Student: The site I'm looking at poses an awkward chemical problem: greasy and aromatic side chains share the surface with charged ones, and polar loops run alongside. How can one small helical protein satisfy all of that? The target is a HEPN AbiU2-like domain-containing protein from Gammaproteobacteria, and the binder is a 77-residue minibinder.
Target sequence: MKIEMGTAEDYHHCIAIKHEYFKCRDAFEQFRKSAESLILSGYEKQKSYRAYNSYSYFIHHLYEFLLACHARDYENSNITNKKGPERIEFLDSLITEDTYRVVKARIDRIKQGRAPSHENDISHYEQLLPIPELFALDFRVHRNKLAGHASYERTKNFNLTNFYEKYHFYLYLLYVDVGDSWGRQSTEFPEFEDVTNFMRTMVRK
Starting binder, our first baseline: MTEEEKKEYLKLKTQLIILKTAERIVEEAIEKTEDEEKKEFLEEILEDIESGLDKVREKLFKKFPVLAYLVMSMYLN

Folding the sequences together gives this model.
């Protein structure tokens, strides 16, 4: 199903997508800067915490960005009218499909001779298939655990290291390839009414 | 990471940033110009910039793949 282009509803979907993507990009850039510094200069506790927290925010906003894209595709801010376990299963299937699509696109452009000269060998992408059955679930669970709820159970069961080792390349491809049209390389920030209103309120008097 | 490797990485990163900046500036100039002769000239310059980008990216992915994937995403696609 395609969202009809140029309607007022489509415009609002595009704003929501841009907003989530720019939050995602900001988180990734903070992660990148901290991680680069750690690689070049060695371990430093404050930068390690910054990289960890920034990556956690990256997971959260990447997931919300992907959901916002689907909300546009289905012309429905909730994406689907399904509820409970059926809703969860449906959303997880959409994430898996997105991930398959970006991996497959990399493979296809190599096979078709359209890949840039610096592209990885095709085996790098072929080994990512099939998409792990638990990927979408783990992605959603890690997004939920970073929503600011503090508890012993959340801390006990959260393992960002294992998540990164298993899934970082999938998140990277989603971030780069799905987000390419949403301003990944832009130096301009989009106009968001909420950001402007917050600034006006914050600086008043 | 050795000091020599760090210097080579930082040199390639700097080259990439400079070339991406030049690419953006030339692309904007192409969009704004109405003179076809000037536009053709700018497009030739853009081709040279893109060739330079390809070479720098290739070296980064071969020599520093972790850093290239981790930190250079906005410059590599």
């Amino acid at each position: 199903m395609k969202i009809e282009m140029g309607t007022a509803e489509d415009y609002h979907h595009c704003i929501a997508i841009k907003h989530e993507y720019f939050k995602c990009r900001d988180a990734f850039e903070q992660f990148r800067k901290s991680a680069e510094s750690l690689i070049l200069s060695g371990y430093e506790k404050q930068k390690s915490y910054r990289a960890y927290n920034s990556y956690s925010y990256f997971i959260h906003h990447l997931y919300e960005f992907l959901l916002a894209c689907h909300a546009r595709d289905y012309e429905n801010s909730n994406i689907t009218n399904k509820k409970g376990p059926e809703r969860i299963e449906f959303l997880d299937s959409l994430i898996t499909e997105d991930t398959y699509r970006v991996v497959k696109a990399r493979i296809d452009r190599i096979k078709q001779g359209r890949a840039p000269s610096h592209e990885n060998d095709i085996s790098h992408y072929e080994q990512l298939l099939p998409i792990p059955e638990l990927f979408a679930l783990d992605f959603r669970v890690h997004r939920n655990k970073l929503a600011g709820h503090a508890s012993y159970e959340r801390t006990k069961n959260f393992n960002l290291t294992n998540f990164y080792e298993k899934y970082h390349f999938y998140l990277y491809l989603l971030y780069v390839d799905v987000g390419d049209s949403w301003g990944r390389q832009s130096t301009e920030f989009p106009e968001f009414e909420d950001v402007t209103n917050f600034m006006r309120t914050m600086v008043r008097k | 990471m050795t000091e020599e490797e760090k210097k080579e990485y930082l040199k390639l990163k700097t080259q990439l940033i400079i070339l991406k900046t030049a690419e953006r500036i030339v692309e904007e100039a192409i969009e704004k110009t109405e003179d076809e002769e000037k536009k053709e000239f700018l497009e030739e310059i853009l081709e040279d910039i893109e060739s330079g980008l390809d070479k720098v990216r290739e070296k980064l992915f071969k020599k520093f793949p972790v850093l290239a994937y981790l930190v250079m995403s906005m410059y590599l696609n």

Tutor: On the target, helices supply F28, F31, R32, A35, E36, I39, L40, F169, Y172 and V176, while loops supply S117, H118, R184 and Q185. The binder meets them with three helices. Keep in mind that the structures and the verdicts here all come from computation; nobody has measured binding at the bench.

Student: First mutant: D54S/R57H/N77V. On binder helix 2, D54 grazes the target's S117 and R57 rests against H118. In the end loop, N77 touches V176, and its backbone hydrogen-bonds to R184 and Q185. Does this variant bind less well than the baseline?

Tutor: No, just as well, by the prediction, so the baseline stays. S54 now hydrogen-bonds to S117 and to the backbone of S117 and H118. H57 touches H118, hydrogen-bonding to its backbone and to N120. V77 has no lasting contact. Polar gains at the loop possibly offset the loss at the chain's end.

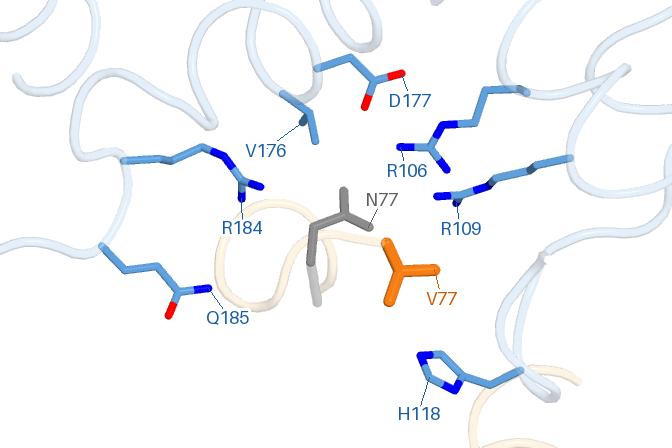
Close-up of N77V, with the old side chain gray, the new one orange, and target residues including V176, R184 and Q185 blue. Throughout, dashed lines are the polar contacts of just the one model drawn; the text counts only contacts that most of the models share.

Student: Next, K20E/L67I. K20, on helix 1, just reaches the target's Q185; L67, on helix 3, lies against E36 and I39. Does the pair leave binding intact?

Tutor: No, it is predicted to impair binding, so neither swap is kept. E20 touches nothing steadily, and I67 keeps I39 but loses E36. Isoleucine is as greasy as leucine but shaped differently, which may cost contact here, though K20E could share the blame.

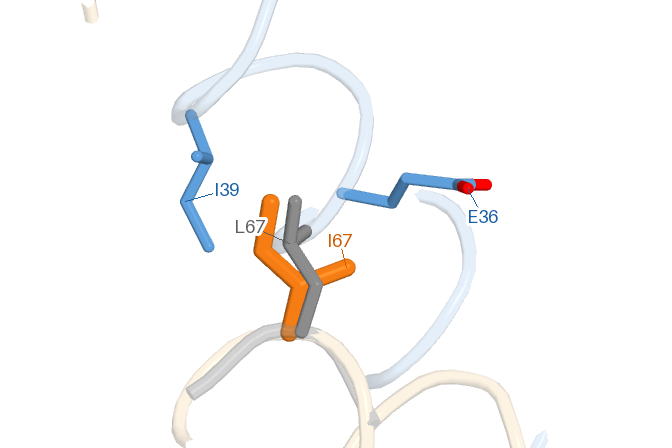
Close-up of L67I beside the target's E36 and I39.

Student: Now Y9H/L67F/V71Y. Y9, on helix 1, hydrogen-bonds to the target's E36 and also touches L40. L67 covers E36 and I39, and nearby V71 brushes R32 and E36. Which way does affinity shift?

Tutor: Downward, and by a lot, in the prediction; the baseline holds. The model doesn't settle on a placement for this mutant, so there are no new contacts to read. Two bulkier aromatic rings on helix 3 may be hard to fit, but three swaps came together.

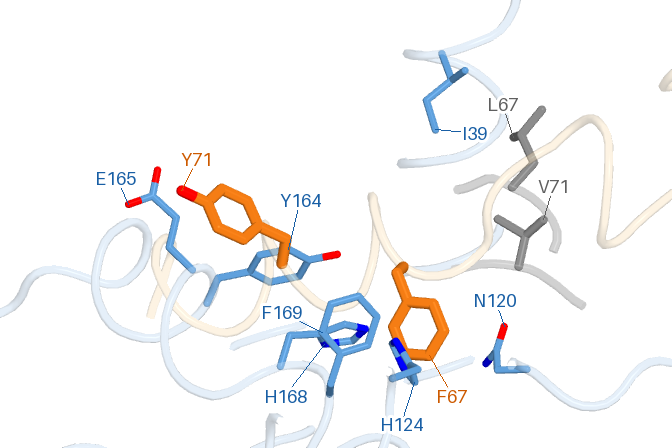
Close-up of L67F and V71Y, the variant laid onto the earlier design's pose, near the target's I39, H124 and F169.

Student: A68L/L70F stays on helix 3. A68 has no steady contact with the target, while L70 sits against F31 and A35. Does this raise, lower or preserve binding?

Tutor: It lowers it, according to the model, and the baseline is unchanged. The new side chains aren't placed with confidence. Both swaps add bulk, so crowding is a plausible reason, without saying which one matters.

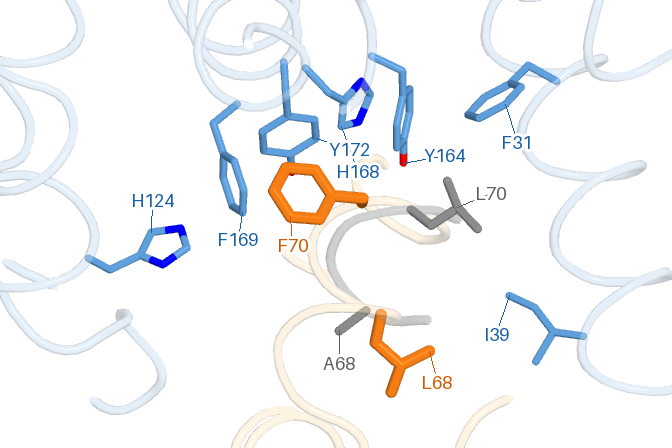
Close-up of L70F and A68L near the target's F31, A35's neighbor I39, and F169.

Student: What about L67A/L70K? It changes the same two leucines, one over the target's E36 and I39, the other over F31 and A35. Does it strengthen the binding?

Tutor: No, the predicted binding gets much weaker, and the baseline remains. Again the pose is too uncertain to list contacts. A charged lysine is a poor match for greasy F31 and A35, and alanine offers less surface than leucine; the two effects can't be separated.

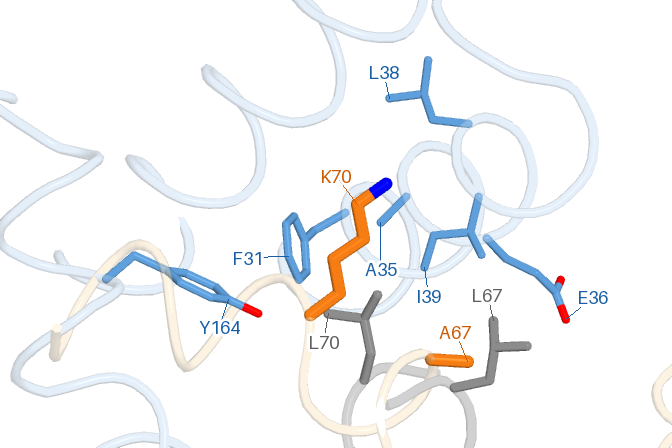
Close-up of L70K and L67A, the variant laid onto the earlier design's pose, near the target's F31, A35, E36 and I39.

Student: D54E/L70I is gentler on paper. D54 grazes the target's S117, and L70 touches F31 and A35. Is the interaction likely to be reinforced?

Tutor: No, it is likely left as is, so the baseline carries on without these swaps. E54 hydrogen-bonds to both S117 and H118, side chains and backbone alike, and touches H118. I70 rests on R32 and A35 instead of F31. Isoleucine keeps leucine's size and greasiness, which may be why position 70 tolerates it.

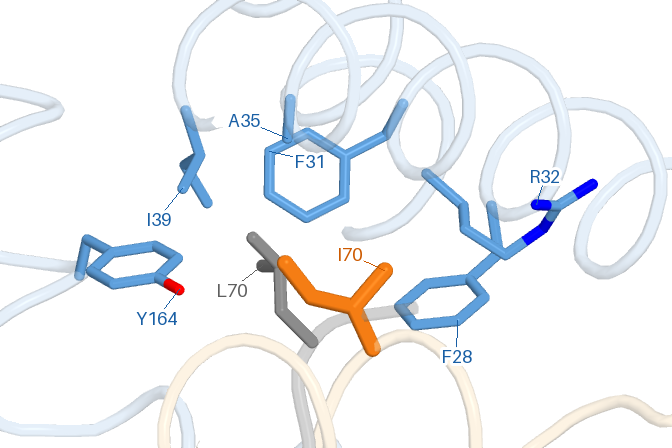
Close-up of L70I near the target's F31, R32 and A35.

Student: D54H/Y69T/V71G, then. D54 grazes the target's S117, Y69 on helix 3 lies against F169 and Y172, and V71 brushes R32 and E36. Does this mutant bind less well than the baseline?

Tutor: No, just as well, as far as the model can tell; the baseline stands. H54 touches H118 and hydrogen-bonds to D121 and to the backbone of E119. T69 only skims F28, Y164, H168 and Y172, and G71 skims R32. Elsewhere, the binder's E50 and L53 now reach H118, R57 hydrogen-bonds to its backbone, and K13 moves away from like-charged R32. Those gains may make up for the smaller side chains.

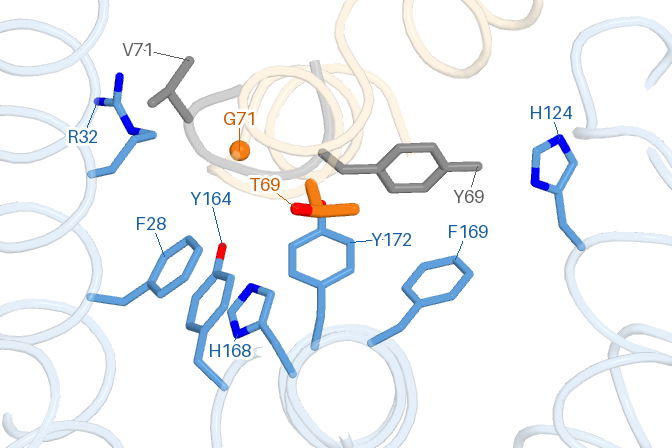
Close-up of Y69T and V71G near the target's R32, F169 and Y172.

Student: Y9N/L10I/L76K: Y9 hydrogen-bonds to the target's E36 and touches L40, which L10 also grazes. L76, in the end loop, grazes H118. Does binding stay intact?

Tutor: No, the prediction has it badly impaired, and nothing is carried forward. No reliable placement emerges. Asparagine has no ring to cover L40, which may hurt, but the other two swaps could contribute.

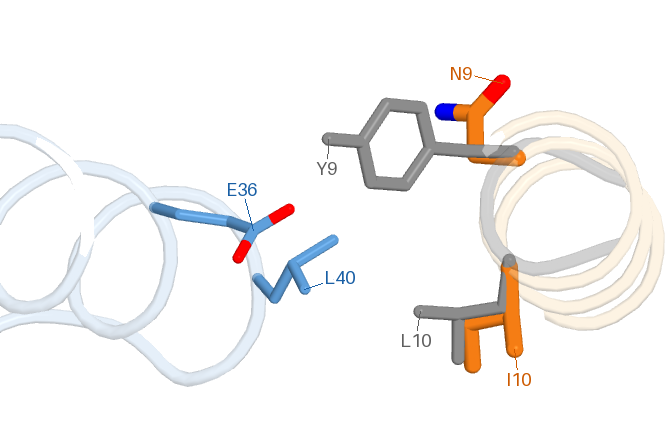
Close-up of Y9N and L10I, the variant laid onto the earlier design's pose, near the target's E36 and L40.

Student: D54E/F61L works on helix 2. D54 grazes the target's S117 and F61 sits against H118. Which way does affinity go?

Tutor: Neither; it is predicted to be about unchanged, and the baseline stays. E54 hydrogen-bonds to S117 and H118, L61 still covers H118, and E58 joins it there. Each swap preserves character, acid for acid and greasy for greasy, which fits a neutral result.

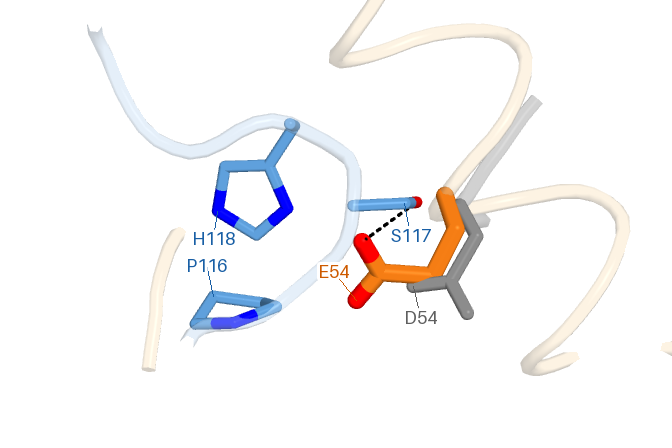
Close-up of D54E near the target's P116, S117 and H118.

Student: K20E/R24L/L67F: K20 just reaches the target's Q185, R24 on helix 1 has no steady contact, and L67 lies over E36 and I39. Raised, lowered or preserved?

Tutor: Lowered, and heavily, in the model's estimate; the baseline is kept. The new contacts can't be read with confidence. Phenylalanine is bulkier than leucine and may not fit at position 67, though here too it arrives with company.

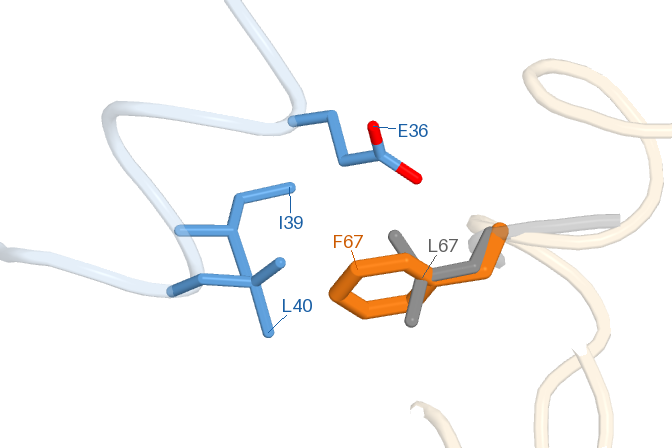
Close-up of L67F near the target's E36, I39 and L40.

Student: L70S/V71K/S73L changes three helix 3 positions. L70 covers the target's F31 and A35, V71 brushes R32 and E36, and S73 touches F28 and Y172 while its backbone hydrogen-bonds to R184. Does this strengthen binding?

Tutor: No, binding gets weaker in the prediction, and the baseline doesn't move. The altered side chains have no trustworthy placement. Serine is a polar stand-in for a leucine that faces greasy residues, a likely part of the cost, but not a proven one.

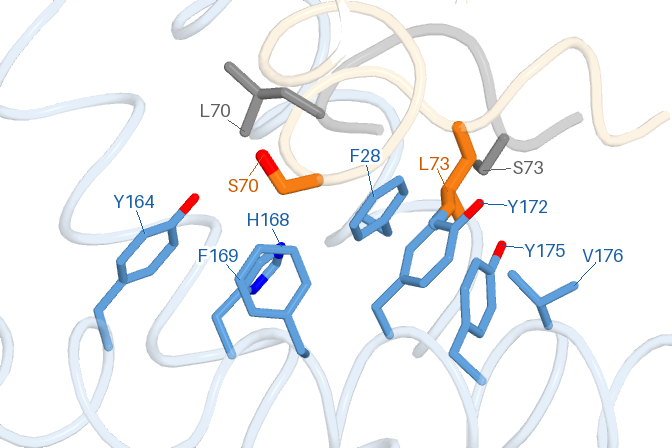
Close-up of L70S and S73L near the target's F28, F169 and Y172.

Student: Y69E/V71I puts an acid where Y69 lies against the target's F169 and Y172, and enlarges V71, which brushes R32 and E36. Is the interaction likely reinforced?

Tutor: No, likely left as is, so the baseline remains. E69 merely skims H168, F169 and Y172, while I71 settles on R32. That firmer greasy contact may compensate, but the contacts don't fully explain why losing the tyrosine costs so little.

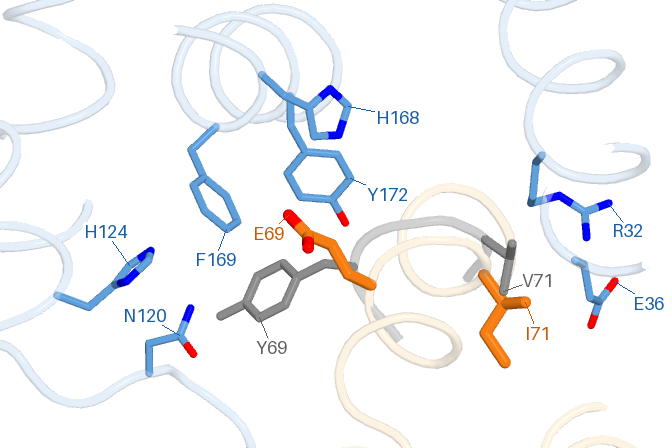
Close-up of Y69E and V71I near the target's R32, F169 and Y172.

Student: R57M/S73P/Y75F: R57 touches the target's H118. S73 touches F28 and Y172, with its backbone hydrogen-bonded to R184. Y75, also on helix 3, has no steady contact. Does the mutant bind less well than the baseline?

Tutor: No, it binds better, and by a wide margin, in the prediction. All three swaps enter the new baseline. M57 still covers H118, and P73 touches F28, Y172 and Y175, though the backbone bond from position 73 to R184 is gone. F75 still touches nothing. Nearby, L76 now sits against R184 and N77 hydrogen-bonds to the target's Y21. Proline is less polar than serine and may suit those aromatic rings, but no mutant isolates it.

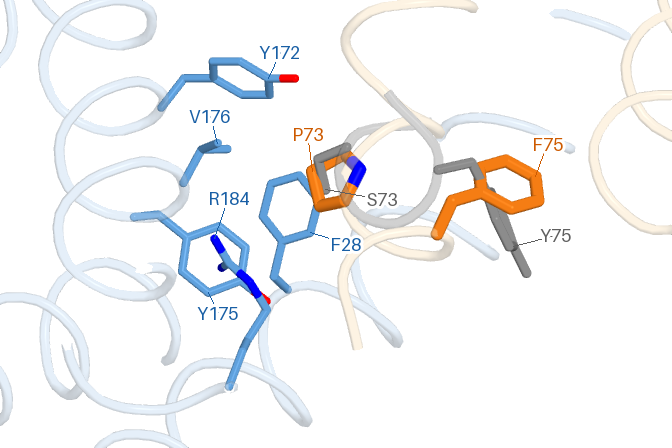
Close-up of S73P and Y75F near the target's F28, Y172, Y175 and R184.

Student: On that new baseline, L10I/V71E/M72L. L10 grazes the target's L40, V71 rests on R32, and M72 on helix 3 grazes Y172. Is binding left intact?

Tutor: No, it is predicted to be strongly impaired, so the baseline keeps its own residues. E71 does form a salt bridge with R32, but it also sits near like-charged E36, which may cancel the benefit. I10 touches nothing steadily, L72 skims H118, E119 and Y172, and L76 loses its backbone hydrogen bond to R184.

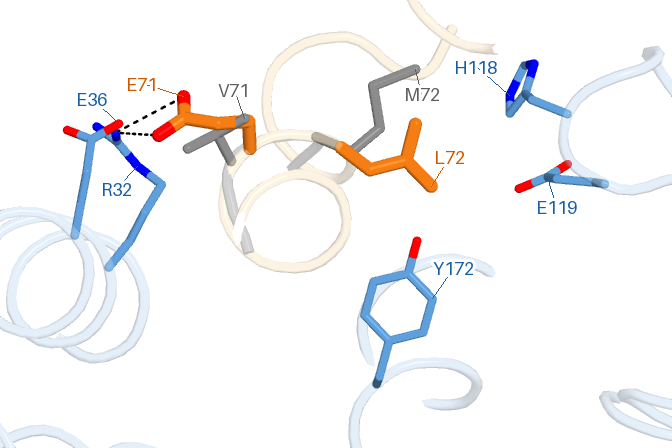
Close-up of V71E and M72L near the target's R32, E36 and Y172.

Student: L10A/L70F: L10 grazes the target's L40, and L70 now covers F31, R32, A35 and E36. Which direction for affinity?

Tutor: Downward, the model expects, and the baseline stays. F70 reaches F31, A35 and I39 but gives up R32 and E36, and A10 touches nothing. L76's backbone bond to R184 and N77's bond to Y21 also vanish. Phenylalanine's different bulk may disturb the fit, though L10A may matter too.

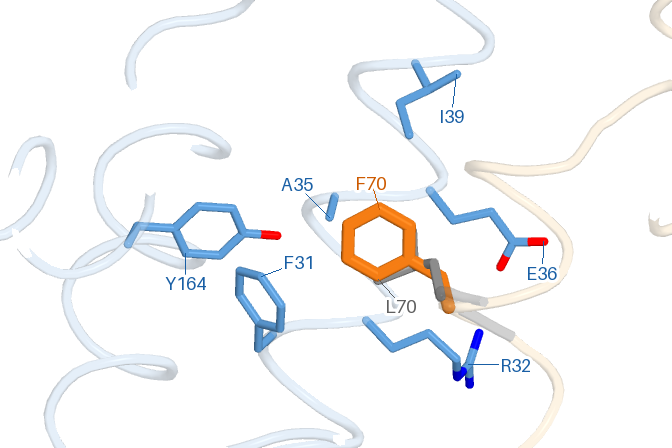
Close-up of L70F near the target's F31, R32, A35 and I39.

Student: E58V/F61L, on helix 2. E58 touches and hydrogen-bonds to the target's S117, and F61 sits against H118. Does this raise, lower or preserve binding?

Tutor: It raises it, in the prediction, and both swaps join the baseline. V58 covers S117 and H118, and L61 stays on H118. D54 now hydrogen-bonds to S117, and the backbones of P73 and M74 bond to Q185, while N77 loses Y21. Greasy valine may sit better against H118 than the acid did. F61L was neutral beside D54E earlier, but on a different baseline, so the credit stays shared.

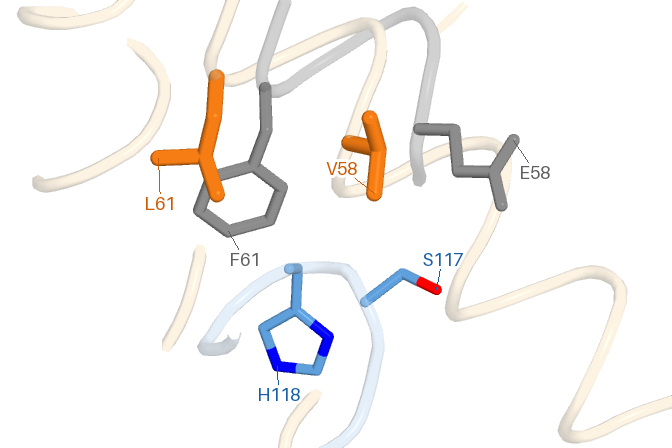
Close-up of E58V and F61L near the target's S117 and H118.

Student: So which design comes out on top?

Tutor: The one carrying R57M/E58V/F61L/S73P/Y75F, predicted to bind far better than the start.
Final binder: MTEEEKKEYLKLKTQLIILKTAERIVEEAIEKTEDEEKKEFLEEILEDIESGLDKVMVKLLKKFPVLAYLVMPMFLN

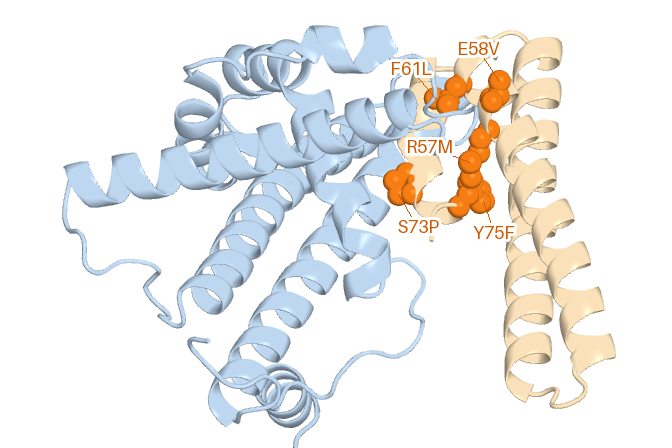
The whole final complex, target pale blue and binder pale orange, with the side chains that differ from the start as orange spheres.

Student: What, then, does this target want from a binder?

Tutor: The predictions favor a greasy ridge on helix 3. Keep leucine at 67, over the target's E36 and I39: isoleucine, phenylalanine and alanine all came with losses, though never alone. At 70, over F31 and A35, leucine or isoleucine looks suitable; phenylalanine, serine and lysine all sat in weaker mutants. At 71, beside R32 and E36, valine, isoleucine and even glycine pass, while tyrosine, lysine and glutamate appeared only in losing combinations.

On helix 1, keep Y9, which pairs a hydrogen bond to E36 with cover for L40. Histidine and asparagine there both accompanied large losses.

Against the H118 loop, helix 2 seems to do well with modest greasy side chains at 57, 58 and 61. Position 54 is forgiving: serine, glutamate and histidine were all neutral in their mutants. So is 69, where threonine and glutamate cost little overall.

Near F28 and Y172, proline at 73 belongs to the biggest predicted gain, while leucine there came with a loss. Above all, avoid putting charge or polarity over the F31 patch, and avoid assuming that a bigger ring fills it better. Since the swaps came in groups, treat each of these as a lead to test singly.